# Side-chain replacements in a minibinder against a Mesorhizobium DUF982 protein

The target was a DUF982 domain-containing protein from unclassified Mesorhizobium.

Target sequence: MKDMFKAPIMIDDAAFGVRVIRCAMDAIEFLEEWPFEKRSKLHARACEACCAAYDGRGRPEAARKAFLAWARVAGISPCGSIVIDGVEKSGIVDLL

Starting binder sequence: SKAEARRLYEELKSIAKEIAKLSENPELVQFLKNVLVYIENNIKSPERKERYSRALIQFAKEELAKLQ

Modelled complex:
Amino acid sequence: MKDMFKAPIMIDDAAFGVRVIRCAMDAIEFLEEWPFEKRSKLHARACEACCAAYDGRGRPEAARKAFLAWARVAGISPCGSIVIDGVEKSGIVDLL
Amino acid sequence: SKAEARRLYEELKSIAKEIAKLSENPELVQFLKNVLVYIENNIKSPERKERYSRALIQFAKEELAKLQ
């Protein structure tokens, strides 16, 4: 798929649960579910970038970056930047 | 339950190992490694561990099927 991200994004939200965002269309669907009263300028930018990628007018990786920027501020990006007990947690385990 | 959470985590880890052997996408492999670390170290609730593991197992099975 031409809107596929190189790597998926895992998100976690109390209301929406755990979701894996694989592509710009997945991102658009989640952004549209987000409550209107909580939408921000970053939400709008993520929507624009993801729609552009889906339409073939933008790069999927630019959409991925914009979605992640929004998700971090919204507090729903557990991989790589989740704050646990006031400390950002991420880790790489060489188990594979 | 704690036992079910552990079982699901080990299942996810097993599938991730198979993907690592077959995949030519290092970013996918790194994503799965990060998820495993996150579930093991950052989630306290057994119920949340189960929920994360179930979602990622479904995703990982679909990815493994693409490689076979």

Every structure and binding effect described here was predicted by computation, and none was measured.

1. The first design carried E27Q. In the binder's second helix, E27 had rested against target K6. The predicted outcome was a loss of binding relative to the start. The modelled complex was too uncertain to show new contacts, but glutamine keeps roughly glutamate's shape without its charge, so attraction to the lysine may have mattered.

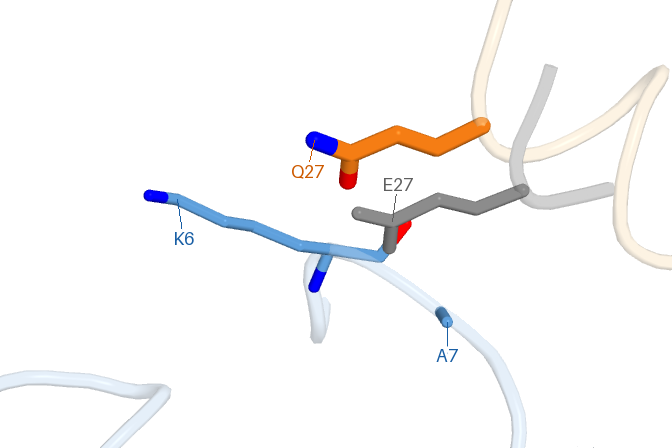
E27Q with target K6 and A7, showing the old side chain in gray, the new one in orange and target residues in blue. These views use one predicted model apiece and draw its polar contacts as dashes; a bond that most other predictions lack is treated as absent in the text.

2. Next came K13V+V29F+F59W. Binder K13 had grazed target L95, V29 had no consistent partner, and F59, in the third helix, had lain against target P8, V20 and R22. These replacements were expected to weaken the complex. No reliable arrangement emerged. Tryptophan may have been too bulky for the F59 site, although any of the three could have been responsible.

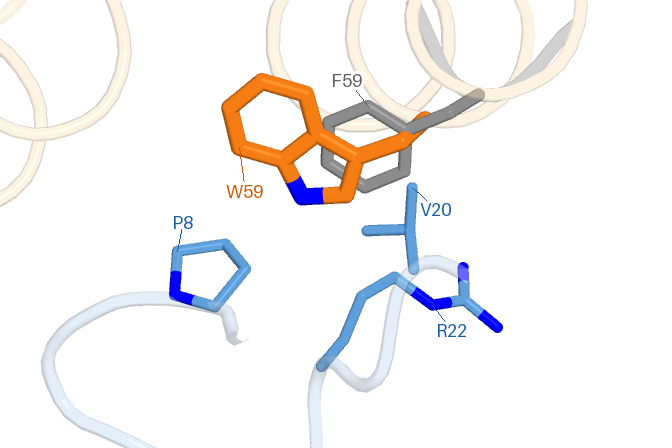
F59W with target P8, V20 and R22.

3. F59N changed only that phenylalanine, the binder's contact with target P8, V20 and R22. By prediction, this variant bound worse than the start. Its contacts could not be assigned, but a small polar amide would plausibly cover proline and valine less well than a phenyl ring.

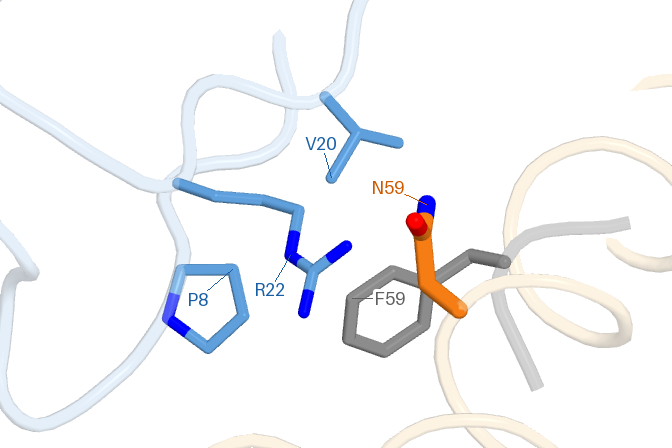
F59N with target P8, V20 and R22.

4. E27W+N42E+L56R altered the binder's contact with target K6, a second-helix position with no regular partner, and L56, which had reached from the third helix to target M10 and V20. Once these were introduced, the binder became a far weaker one in the predictions. It had no dependable placement. Putting arginine on a nonpolar patch and removing the acid beside K6 could both have been costly.

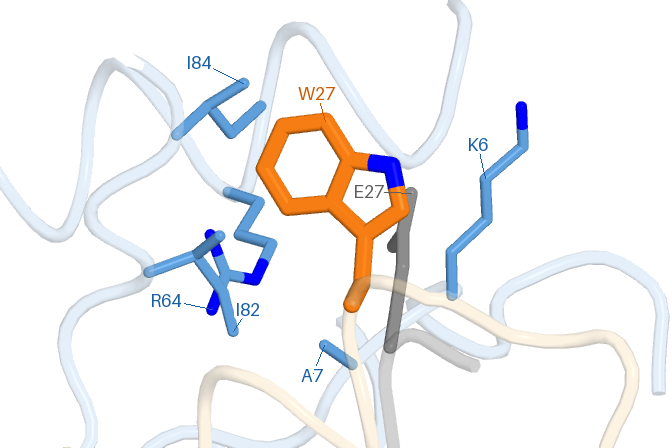
E27W with target residues including K6 and A7.

5. Y52K replaced a third-helix tyrosine that had touched target M10, V18 and D12, hydrogen bonding to the last. With this replacement made, the binder was predicted to bind worse. Lysine might in principle pair with D12, but no trustworthy structure showed this. Its charged, flexible chain was perhaps a poor cover for M10 and V18.

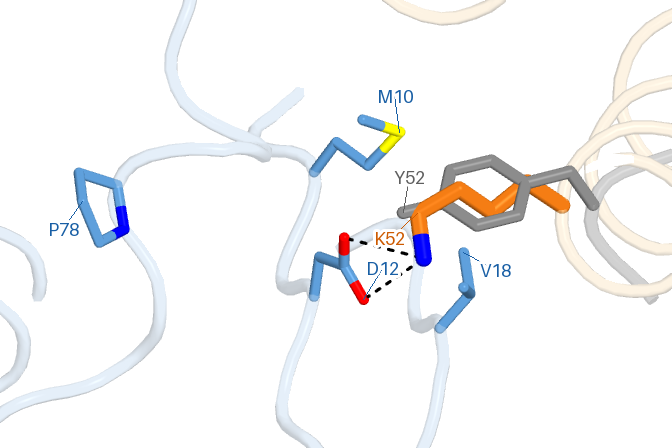
Y52K with target M10, D12, V18 and P78.

6. L56I exchanged the binder leucine over target M10 and V20 for its isomer. The computed outcome was a loss of binding, so the start remained the running best. The new contacts were unresolved. Since both residues are hydrophobic, shape was the likelier cause: isoleucine branches closer to the backbone and is somewhat less comfortable in a helix.

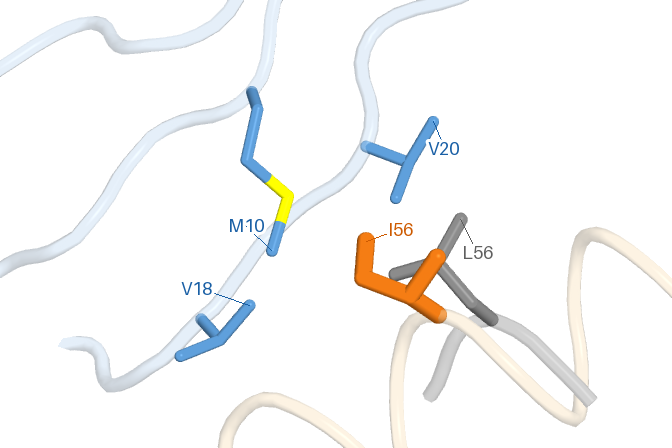
L56I with target M10, V18 and V20.

7. E62W replaced a third-helix glutamate that had formed a salt bridge with target R22. It was expected to leave the strength of the complex about unchanged, and was not kept. The tryptophan lay against target M4 and the binder shifted, with its V37 gaining target L95 and its A55 losing target V18. Gains and losses may have roughly cancelled.

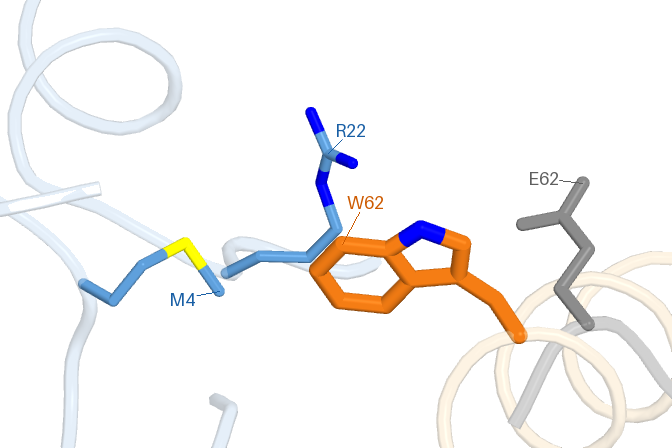
E62W with target M4 and R22.

8. Y52L returned to the binder tyrosine that touched target M10, D12 and V18. The variant was predicted to bind about as well as the start, which stayed the running best. Leucine kept all three neighbors without the hydrogen bond, and binder Y38 now bonded to D12 instead. Taken with Y52K, this suggested that position 52 mainly needed nonpolar surface, at least when another residue could serve the aspartate.

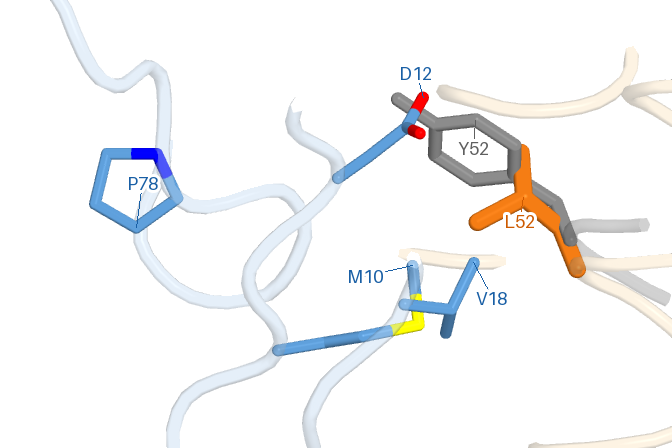
Y52L with target M10, D12, V18 and P78.

9. In K33R+N34H+L56H, the old K33 had only brushed target V93, N34 had made no lasting contact, and L56 had covered target M10 and V20. With all three introduced, the modelled binder became weaker. Its position was uncertain. A polar histidine on that hydrophobic patch was a reasonable suspect, though it was never tested alone.

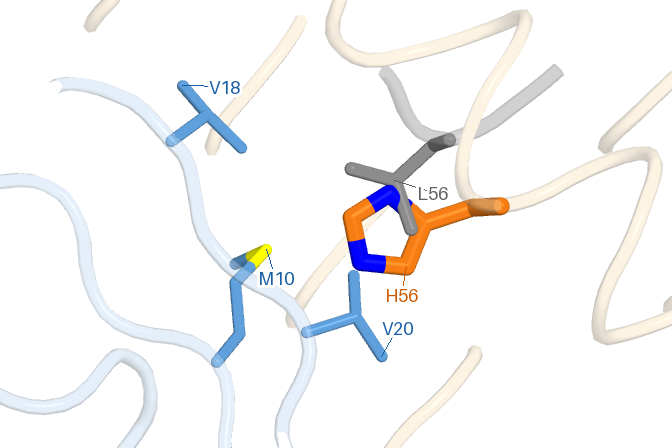
L56H with target M10, V18 and V20.

10. Y38F removed the hydroxyl from a second-helix tyrosine lying against target M10, P78 and I82. With this change, the binder was predicted to bind far better, and the design became the running best. Phenylalanine kept M10 and I82 and touched target C79 in place of P78. In this arrangement, the hydroxyl may have sat in nonpolar surroundings without a partner to repay its loss of water. The modest change in contacts did not itself explain so large a gain.

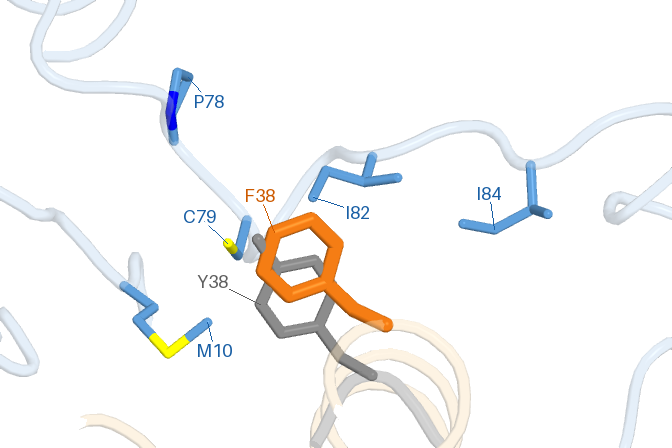
Y38F with target M10, P78, C79, I82 and I84.

11. F31L+L56F+E63D was built on the Y38F design. Binder F31, in the second helix, had touched target P8 and M10, L56 had touched target M10 and V20, and E63 had just reached target R22. The predicted outcome was a large loss of binding. No clear geometry was obtained. Shrinking one side chain beside M10 while enlarging another may have spoiled the fit, but their effects could not be separated.

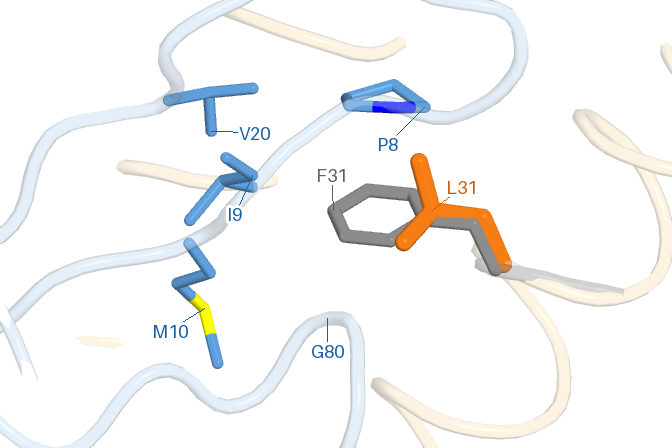
F31L, with the variant laid onto the earlier design's pose, and target P8, I9, M10, V20 and G80.

12. V37A+F38Y+L56M changed three hydrophobic contacts: binder V37 on target V93, F38 on target M10, C79 and I82, and L56 on target M10 and V20. The combination was expected to weaken the complex greatly, leaving Y38F as the running best. The new contacts were unreliable. Restoring the hydroxyl undid a favorable replacement, and alanine may have fallen short of V93, while methionine's share was unknown.

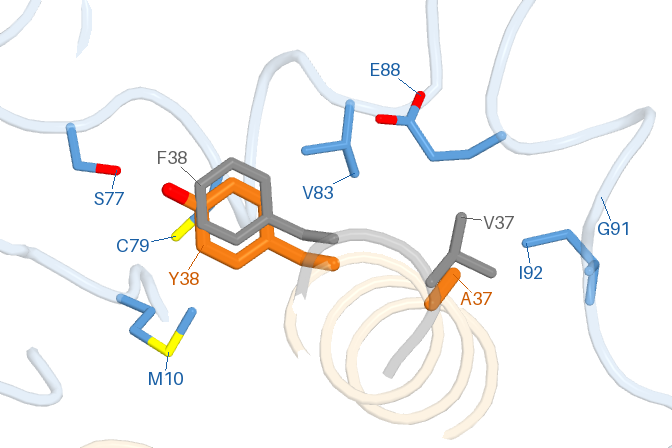
F38Y and V37A with target residues including M10, C79, G91 and I92.

13. N25R lengthened a residue in the binder loop before the second helix, where asparagine had only skimmed target K6. The variant was predicted to bind better, making N25R+Y38F the running best. Arginine hydrogen bonded to the backbone of target F5 and K6, and binder F31 gained contact with target V20. Its reach and several hydrogen-bond donors probably suited this target loop, despite the lysine's positive charge nearby.

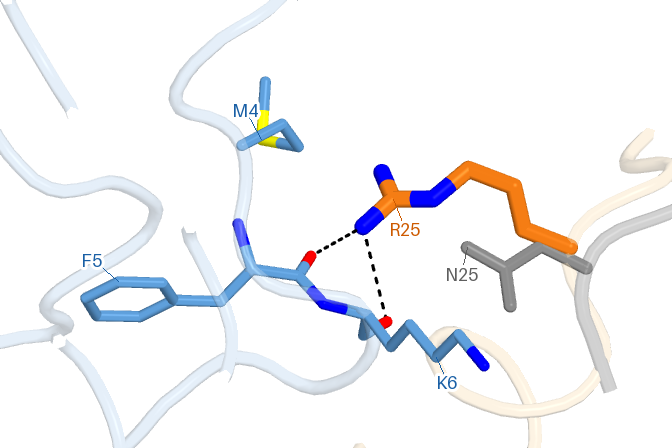
N25R with target M4, F5 and K6.

14. L36P replaced a second-helix leucine that had leaned on target V93. Once it was introduced, the binder became far weaker by prediction. Proline made no steady contact, and the binder moved. Its R51 gained a salt bridge to target D12, but R25 lost its bond to target K6, and F31 lost target I9 and M10. Proline lacks the backbone hydrogen that a helix relies on, so it probably distorted the helix carrying much of the interface.

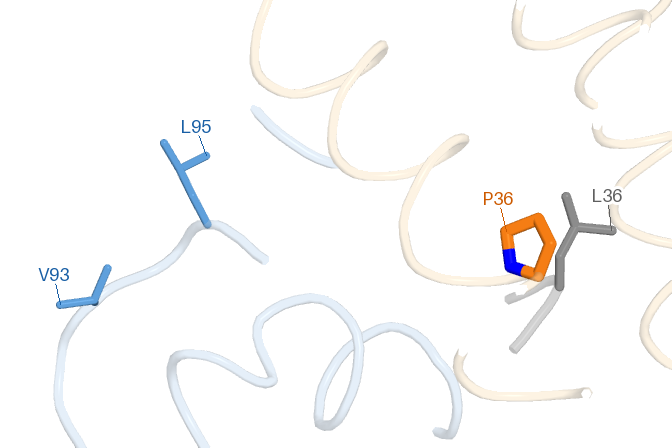
L36P with target V93 and L95.

15. N34R changed a second-helix asparagine that, in the running best, touched target I82. With this replacement, the binder was expected to bind far worse, and N25R+Y38F stayed in front. The new arginine found no stable partner, and binder R25 lost its bond to the backbone of target F5. A long, charged chain may have fitted poorly beside I82, although these contacts only partly explained the size of the loss.

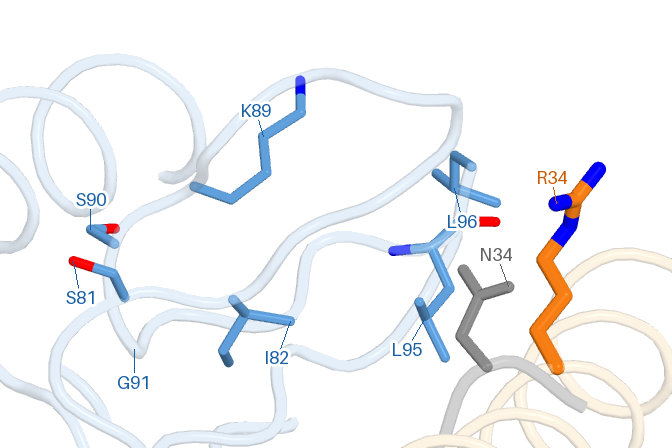
N34R with target residues including S81, I82, K89 and L95.

16. F38Y+Y52V+L56M altered three binder residues around target M10. F38 had also touched target I82, Y52 had touched target V18 and hydrogen bonded to D12, and L56 had touched target V20. The predicted outcome was a gain in binding, and this became the running best. The binder shifted, and Y38 met target M10, I84 and V93 while hydrogen bonding to D12. V52 kept M10 and V18, and M56 kept M10 and V20, though R25 lost its bond to target F5 and F31 lost target V20. As with Y52L, a smaller residue at 52 may have let Y38 reach the aspartate, giving its hydroxyl a partner. That would also fit design 12, where F38Y+L56M came with V37A and with Y52 still present, but no single replacement could be credited.

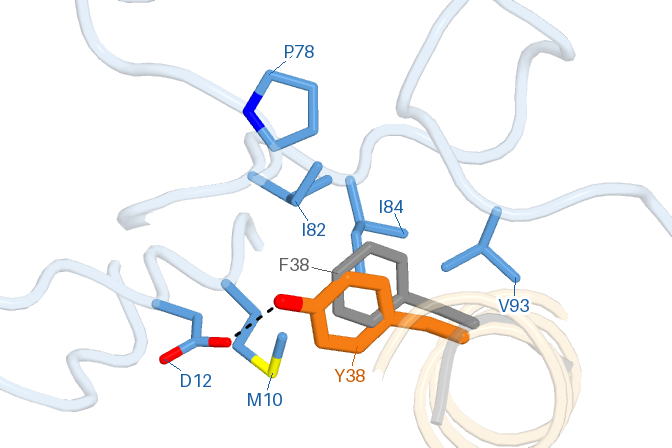
F38Y, with the old binder laid onto the new pose, and target M10, D12, P78, I82, I84 and V93.

The best design overall was design 16, which differed from the start by N25R+Y52V+L56M, position 38 having returned to tyrosine. It was predicted to bind far better than the start, with a confidently modelled interface.

Final binder sequence: SKAEARRLYEELKSIAKEIAKLSERPELVQFLKNVLVYIENNIKSPERKERVSRAMIQFAKEELAKLQ

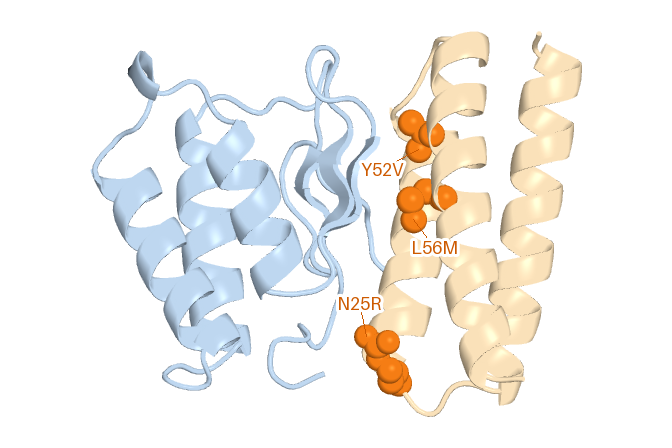
The whole final complex, with the target in pale blue, the binder in pale orange and side chains that differ from the start as orange spheres.

What, then, did this target want from a binder? The predictions favored hydrophobic cover for its strand residues M10, V18 and V20 and the neighboring P8, supplied by binder F31, V35, Y38, V52, A55, M56 and F59. Phenylalanine fared best at 59. Position 56 suited leucine or, in the final combination, methionine, while 52 accepted tyrosine, leucine or, in that same combination, valine. Position 38 appeared to depend on 52, favoring phenylalanine alongside Y52 and accommodating tyrosine when its hydroxyl could reach target D12.

Around that core, the predictions favored arginine at binder position 25 for the backbone of target K6, and glutamate at 27 beside the same lysine. Binder R48 paired with target D12 and V37 touched target V93, though neither was tested alone. The single replacements to avoid were a polar or charged residue over the nonpolar patch, as in F59N and Y52K, isoleucine at 56, glutamine at 27, arginine at 34, and proline at 36 within the second helix.